A Helical Minibinder Against a MobC Relaxosome Protein

The surface covered by the binder was a long, largely hydrophobic stretch of helices, with a loop at one end. It belonged to our target, a MobC family plasmid mobilization relaxosome protein from Bacteroidales. The structures we worked with were predictions, and every effect on binding was computed from them rather than measured.

The target sequence was: MNPQTPREKNSKGGRPKKPENELRLYPVKVYFDEANHRKLMNRSRRTGQPLSTIVYELAINGYVREPFTKEEVSMLRSLSGMANNLNQLARQANTYGFQQMAIEVANVVRKVDDLLIKISEK

The starting binder, 63 residues long, was: MDFREFERRVAALKRGVSRVLRAWRRGEIDDEEMARRIRRIARLLDAAIDEYIRAARRRARRR

Backbone model:
Amino acid sequence: MNPQTPREKNSKGGRPKKPENELRLYPVKVYFDEANHRKLMNRSRRTGQPLSTIVYELAINGYVREPFTKEEVSMLRSLSGMANNLNQLARQANTYGFQQMAIEVANVVRKVDDLLIKISEK
Amino acid sequence: MDFREFERRVAALKRGVSRVLRAWRRGEIDDEEMARRIRRIARLLDAAIDEYIRAARRRARRR
């Protein structure tokens, strides 16, 4: 959840260009940074469509998406934990011995392998 | 980076750990070299996870 303050530059809203079904009655103001505005301008030039039409089509045909499912979050957390475990085992090897470190690293490898098998089964 | 590529990267890093342990058991690298290589692989795994997260967030949110 990121609070966003719109940039105050030039207001641009979606405007109806071509009525197909209903009039487009409700404006929405969105501000873009320079790089993203240029991308929209380039798309407008390529397609011959006005910017407002491009923005409308992208908004209607796009969607706001959660980046990860619950299963993906669990998998990423497990892998992050395994990466941390490998790092800590290597850092502490002098303290409790390289032989014991190797044993525990092999255990982490097995856990990663189990996770990869689970992912491929889906 | 999509999920299939991420999965391949993780599998390759896992195989890398196995190779380091094998080389160490055969006496081809010493204790400290084994630990250094394992730590390097751990950092690469962290980096791959971060890269995947950033790529997935970019795909889910417009720039």

The binder's first helix ran along the target from I119 to F98, and its second ran back past A90, A83 and L76 to the loop around F68. Each variant was built on the best design so far, which I'll call the reference. Mutated positions always belong to the binder.

Variant 1. We began with R to V at position 25, in the first helix, where the arginine only grazed the target's A106. The mutation was predicted to reduce affinity sharply. No reliable bound arrangement emerged. So faint a contact hardly explained this; perhaps the exposed site needed a polar residue.

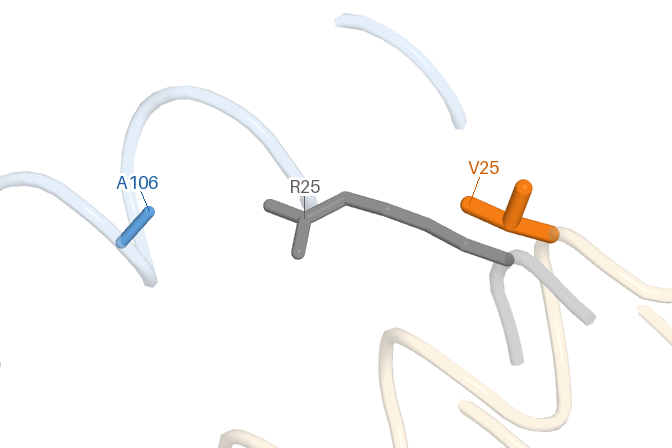
R to V at position 25 beside target A106, with the old side chain gray, the new one orange and target residues blue. Only one of the repeated predictions is pictured each time, with dashes for its possible hydrogen bonds; only those that persist from model to model count as bonds in the text.

Variant 2. Next came R to Q at position 39, in the second helix. The arginine hydrogen-bonded to target N87 and lay against A90 and the like-charged R91. Predicted binding resembled that of the reference, which we kept. Glutamine preserved the N87 bond and the A90 contact, and binder A35 reached target M101. The positive charge seemed dispensable.

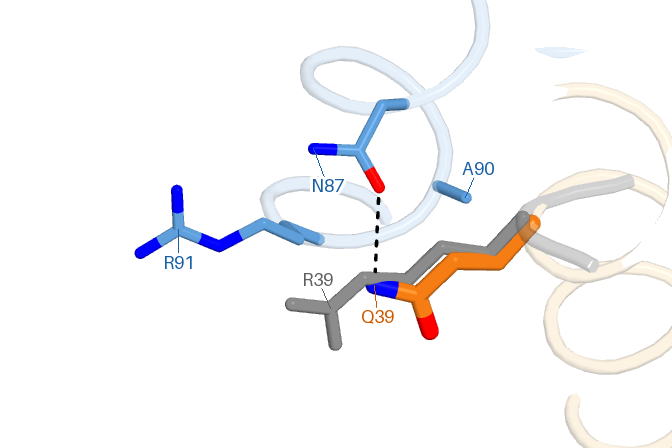
R to Q at position 39, with target N87, A90 and R91.

Variant 3. This combined A to L at position 11, which brushed target L116, with A to V at position 56, which rested on F68. Carrying both, the binder was expected to attach far less firmly. Leucine now pressed on L116, and valine on P67 and F68. Either might have crowded a site suited to alanine.

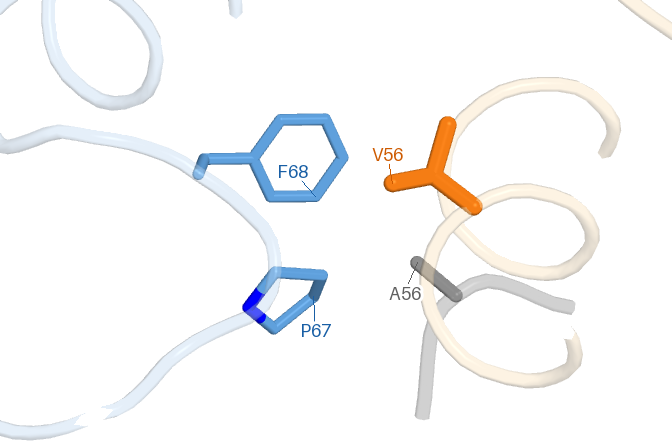
A to V at position 56, with target P67 and F68.

Variant 4. We tried R to Y at position 39, replacing the arginine that met target N87, A90 and R91. The modelled outcome was a large loss, with no dependable docking. Since glutamine had been tolerated, a rigid ring probably fitted less readily than a flexible polar chain.

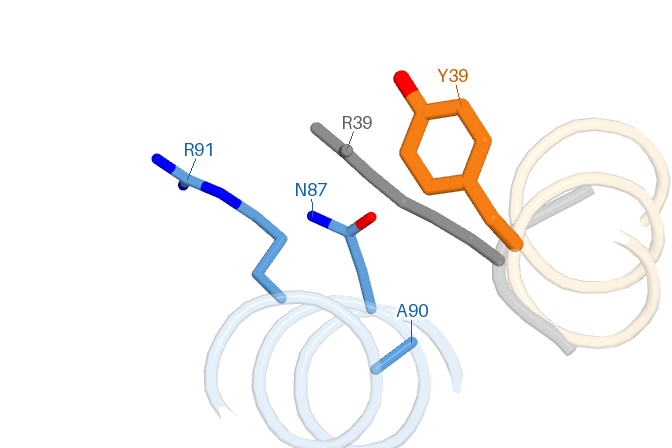
R to Y at position 39, overlaid on the reference pose, with target N87, A90 and R91.

Variant 5. Here we had L to F at position 21 and D to N at position 46. The leucine sat against target A102, V105 and A106, while the aspartate skimmed S80 and A83. Against the reference, the pair computed as strongly negative for binding. The binder's placement became uncertain. The ring may have been too bulky, though the lost charge could also have mattered.

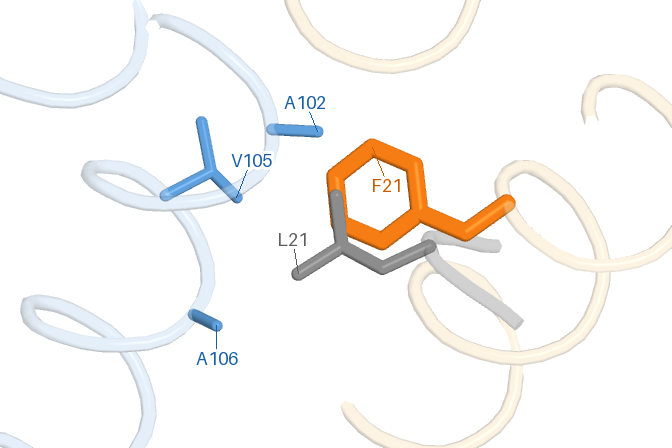
L to F at position 21, with target A102, V105 and A106.

Variant 6. We paired R to F at position 25, at the edge of target A106, with A to P at position 60, which lay on R65 and P67. The predicted effect on binding was markedly negative. The binder shifted, with proline meeting target Y63 and phenylalanine finding no lasting partner. Contacts with target L76, V105 and V112 fell away, while others formed at S120 and R65. Proline may have distorted the helix end, but replacing binder R25 had already been costly alone.

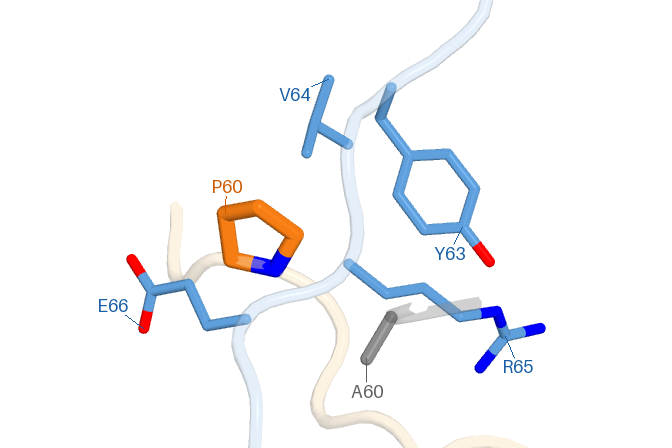
A to P at position 60, with the old binder overlaid on the new pose, near target Y63, V64, R65 and E66.

Variant 7. This joined R to L at position 25, again bordering target A106, to D to Y at position 31, which touched F98. The pair was predicted to lower affinity greatly, and gave no convincing complex. That fitted a dislike of hydrophobic residues at position 25, but left the tyrosine's share unknown.

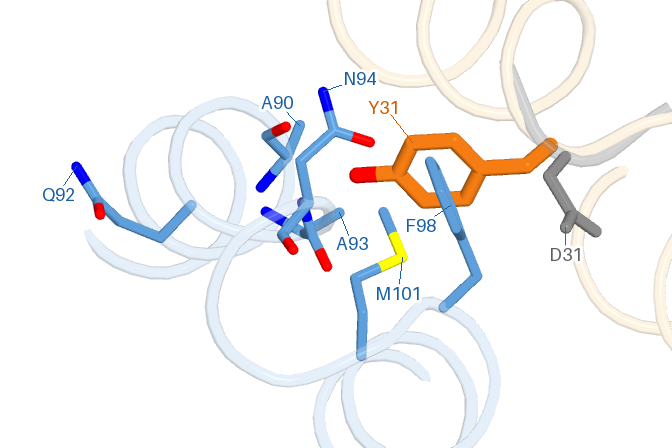
D to Y at position 31, overlaid on the reference pose, with target residues including A90, F98 and M101.

Variant 8. We made A to W at position 35 and R to W at position 39. The alanine lightly touched target A90, F98 and M101, and the arginine bonded to N87. Predicted binding trailed far behind the reference. The binder found no clear seat, plausibly because large rings a helical turn apart overfilled the space around target A90.

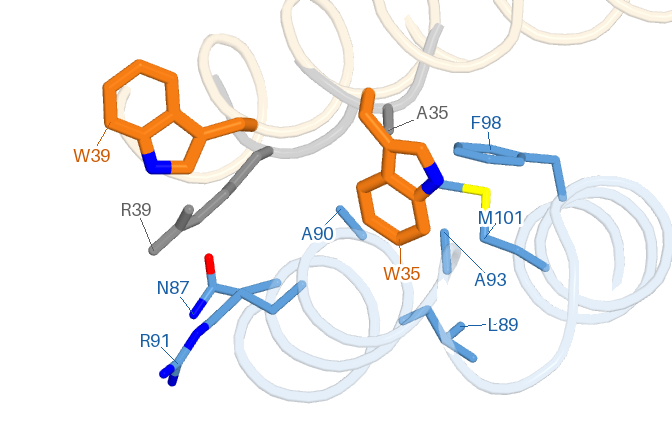
A to W at position 35 and R to W at position 39, overlaid on the reference pose, with target residues including N87, A90 and F98.

Variant 9. Then came I to M at position 49, where the isoleucine nestled against target L79 and S80. With methionine, the binder was expected to hold much less firmly. Its position on the target was poorly defined. Both residues are hydrophobic, so the compact, branched shape may have been what counted.

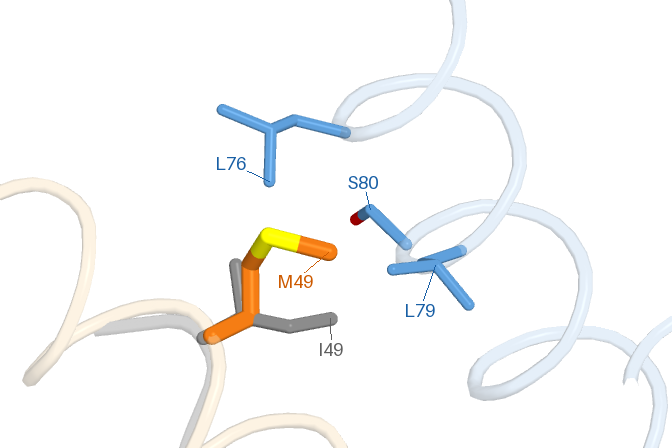
I to M at position 49, with target L76, L79 and S80.

Variant 10. We tested Y to W at position 52, whose ring lay against target F68 and L76. The computed result was a steep loss in engagement. Tryptophan kept L76 but left F68, while binder F6 lost target L76 and binder I49 lost target S80. The larger ring apparently unsettled the surrounding packing.

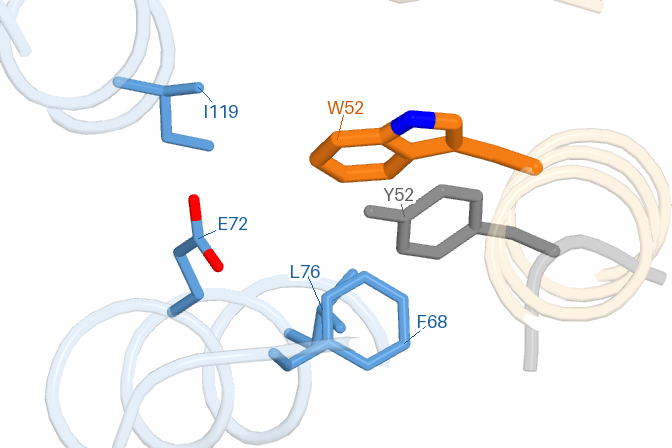
Y to W at position 52, with target F68, E72, L76 and I119.

Variant 11. This carried I to V at position 38 and Y to L at position 52. The isoleucine contacted target L86, A90, M101 and V105, and the tyrosine F68 and L76. The computed comparison came out heavily negative, without a trustworthy bound structure. Either smaller side chain could have left a hydrophobic patch underfilled.

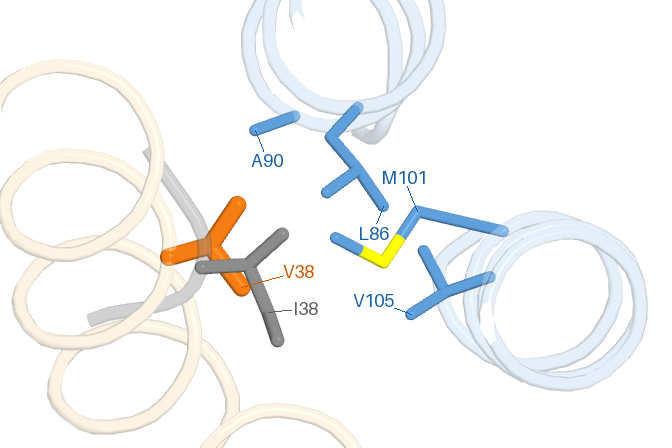
I to V at position 38, overlaid on the reference pose, with target L86, A90, M101 and V105.

Variant 12. We combined R to K at position 4, which had no persistent target contact, with R to S at position 39, beside target N87, A90 and R91. The predicted effect was strongly negative. Lysine stayed clear of the target, and serine kept only the N87 bond. Binder K14 lost target V112, and binder L21 lost V105 and A106. Serine may have been too short to pack as glutamine did, though its effect was not isolated.

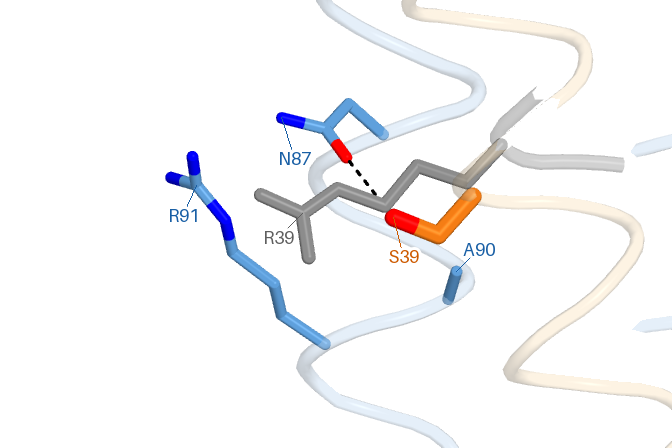
R to S at position 39, with target N87, A90 and R91.

Variant 13. Next was L to V at position 45, where leucine covered target A83. The predictions classed this as severely weakening, and left the docking unresolved. Valine is shorter and less at home in a helix, and either property might have been responsible.

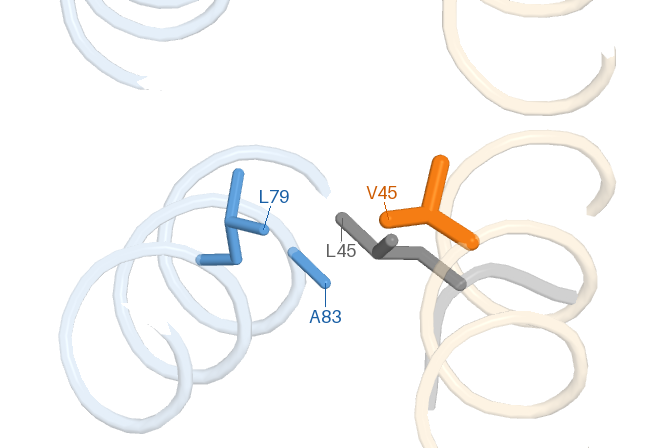
L to V at position 45, with target L79 and A83.

Variant 14. We tried L to T at position 21, the leucine facing target A102, V105 and A106. Modelled binding fell well short of the reference. No credible complex formed. Threonine presumably covered this nonpolar patch poorly, and together with the phenylalanine variant it suggested a need for a medium-sized hydrophobic residue.

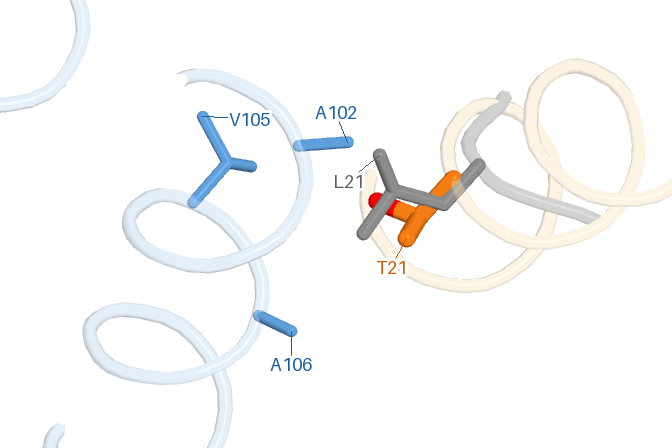
L to T at position 21, overlaid on the reference pose, with target A102, V105 and A106.

Variant 15. This was I to K at position 49, over target L79 and S80. Carrying lysine, the binder was expected to grip far more weakly. Lysine touched and hydrogen-bonded to S80 but gave up L79, and binder I38 lost target M101. The new bond probably could not repay putting a long, charged chain beside a hydrophobic surface.

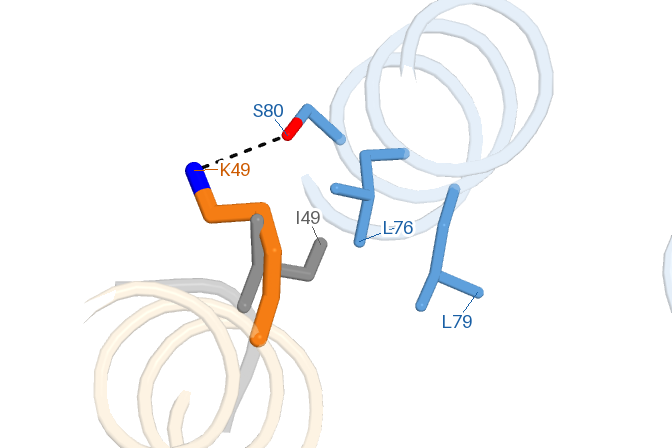
I to K at position 49, with target L76, L79 and S80.

Variant 16. We paired A to G at position 42, which sat against target L86 and N87, with R to D at position 43, which had no regular target partner. The predicted outcome was an improvement, and this became the reference. Glycine only skimmed A83, L86 and N87, and aspartate brushed N87. Target M101 traded its contact with binder M34 for one with A35. Glycine may have eased a tight fit, or aspartate offset the binder's many arginines; we could not separate them.

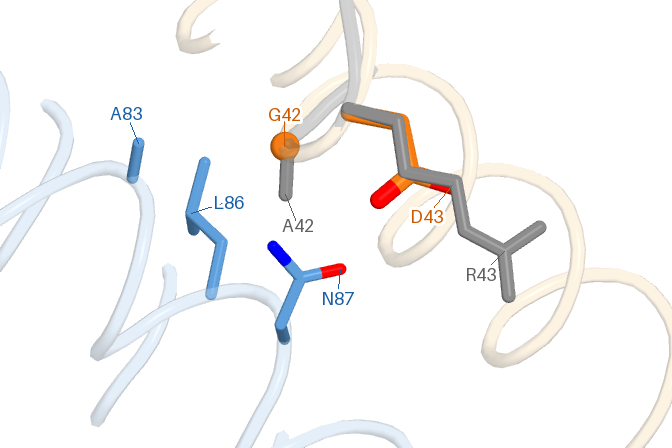
A to G at position 42 and R to D at position 43, with target A83, L86 and N87.

Variant 17. On that background we made M to F at position 34, where methionine leaned on target F98. The comparison computed as positive for binding, so this mutation was also carried forward. Phenylalanine settled against M101 and A102 instead, and binder A35 gained target A90. Binder L21 lost target V105, and binder R39 stopped packing against A90 and R91. The rigid ring probably filled this hydrophobic corner better.

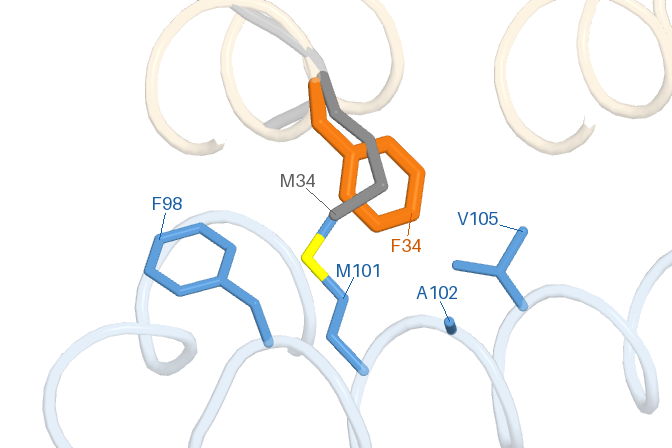
M to F at position 34, with the old binder overlaid on the new pose, near target F98, M101, A102 and V105.

Variant 18. We tested A to D at position 35, which now rested on target A90. The effect on predicted binding was sharply negative. Aspartate kept A90 and added F98, but likely paid heavily for placing a charge among nonpolar groups.

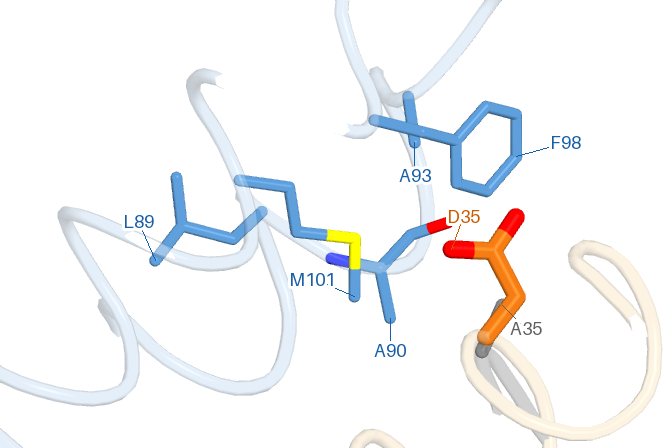
A to D at position 35, with target L89, A90, A93, F98 and M101.

Variant 19. This combined I to V at position 49, against target L79 and S80, with R to I at position 57, which just reached P67. The pair was predicted to be roughly neutral for affinity, and the reference stood. Valine lightly touched L76, L79 and S80, and isoleucine grazed P67. Unlike methionine and lysine, valine kept a compact branched shape, which may explain the tolerance, although the partner mutation could have compensated.

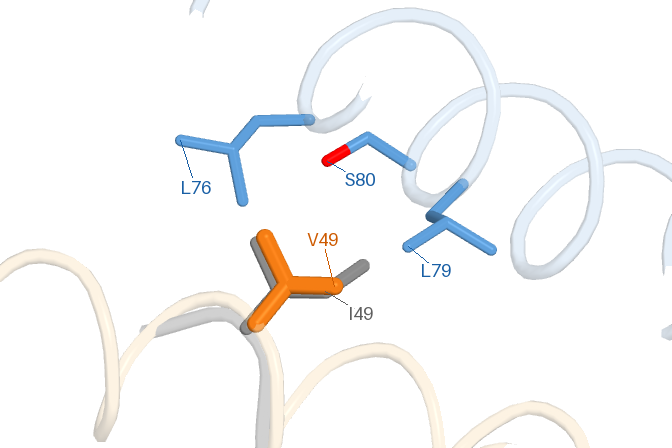
I to V at position 49, with target L76, L79 and S80.

The best design overall was variant 17, carrying M to F at position 34, A to G at position 42 and R to D at position 43. Its interface was modelled with confidence, and its predicted binding was far better than that of the starting binder.

Its sequence was: MDFREFERRVAALKRGVSRVLRAWRRGEIDDEEFARRIRRIGDLLDAAIDEYIRAARRRARRR

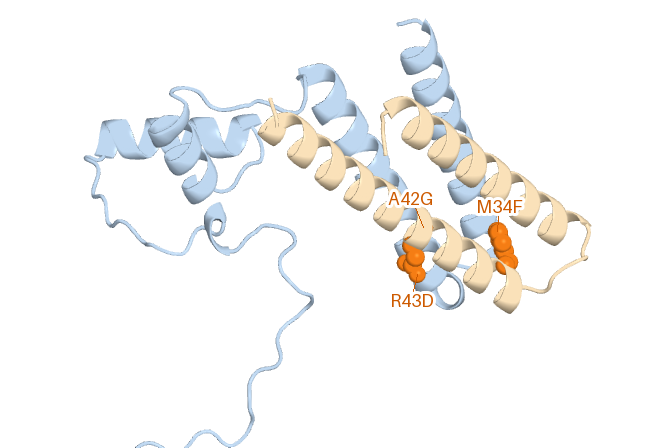
The final complex, with the target pale blue, the binder pale orange and side chains that differ from the start as orange spheres.

So what did this target want? The predictions favored a long, closely fitted hydrophobic face. On the binder's first helix, F3, F6 and V10 covered target M75, L76, L79, L116 and I119, and K14 formed a salt bridge with target D113, though none of these was varied. Binder L21 suited target A102 and A106, with W24 alongside on F98.

On the second helix, the predictions favored phenylalanine at position 34 against target M101 and A102, alanine at 35 against A90, and glycine at 42 together with aspartate at 43. They supported keeping binder I38 on target L86 and V105, L45 on A83, a compact branched residue at 49 near L79, and Y52 on F68 and L76. Position 39 accepted arginine or glutamine, and position 25 did best as arginine.

The things to avoid, by these predictions, were charge at positions 35 and 49, long chains at 49, rings at 39, a larger ring at 52, smaller residues at 21 and 45, and hydrophobic replacements at 25. Added contacts were no guarantee of better predicted binding; the size and chemistry of each side chain had to suit its site.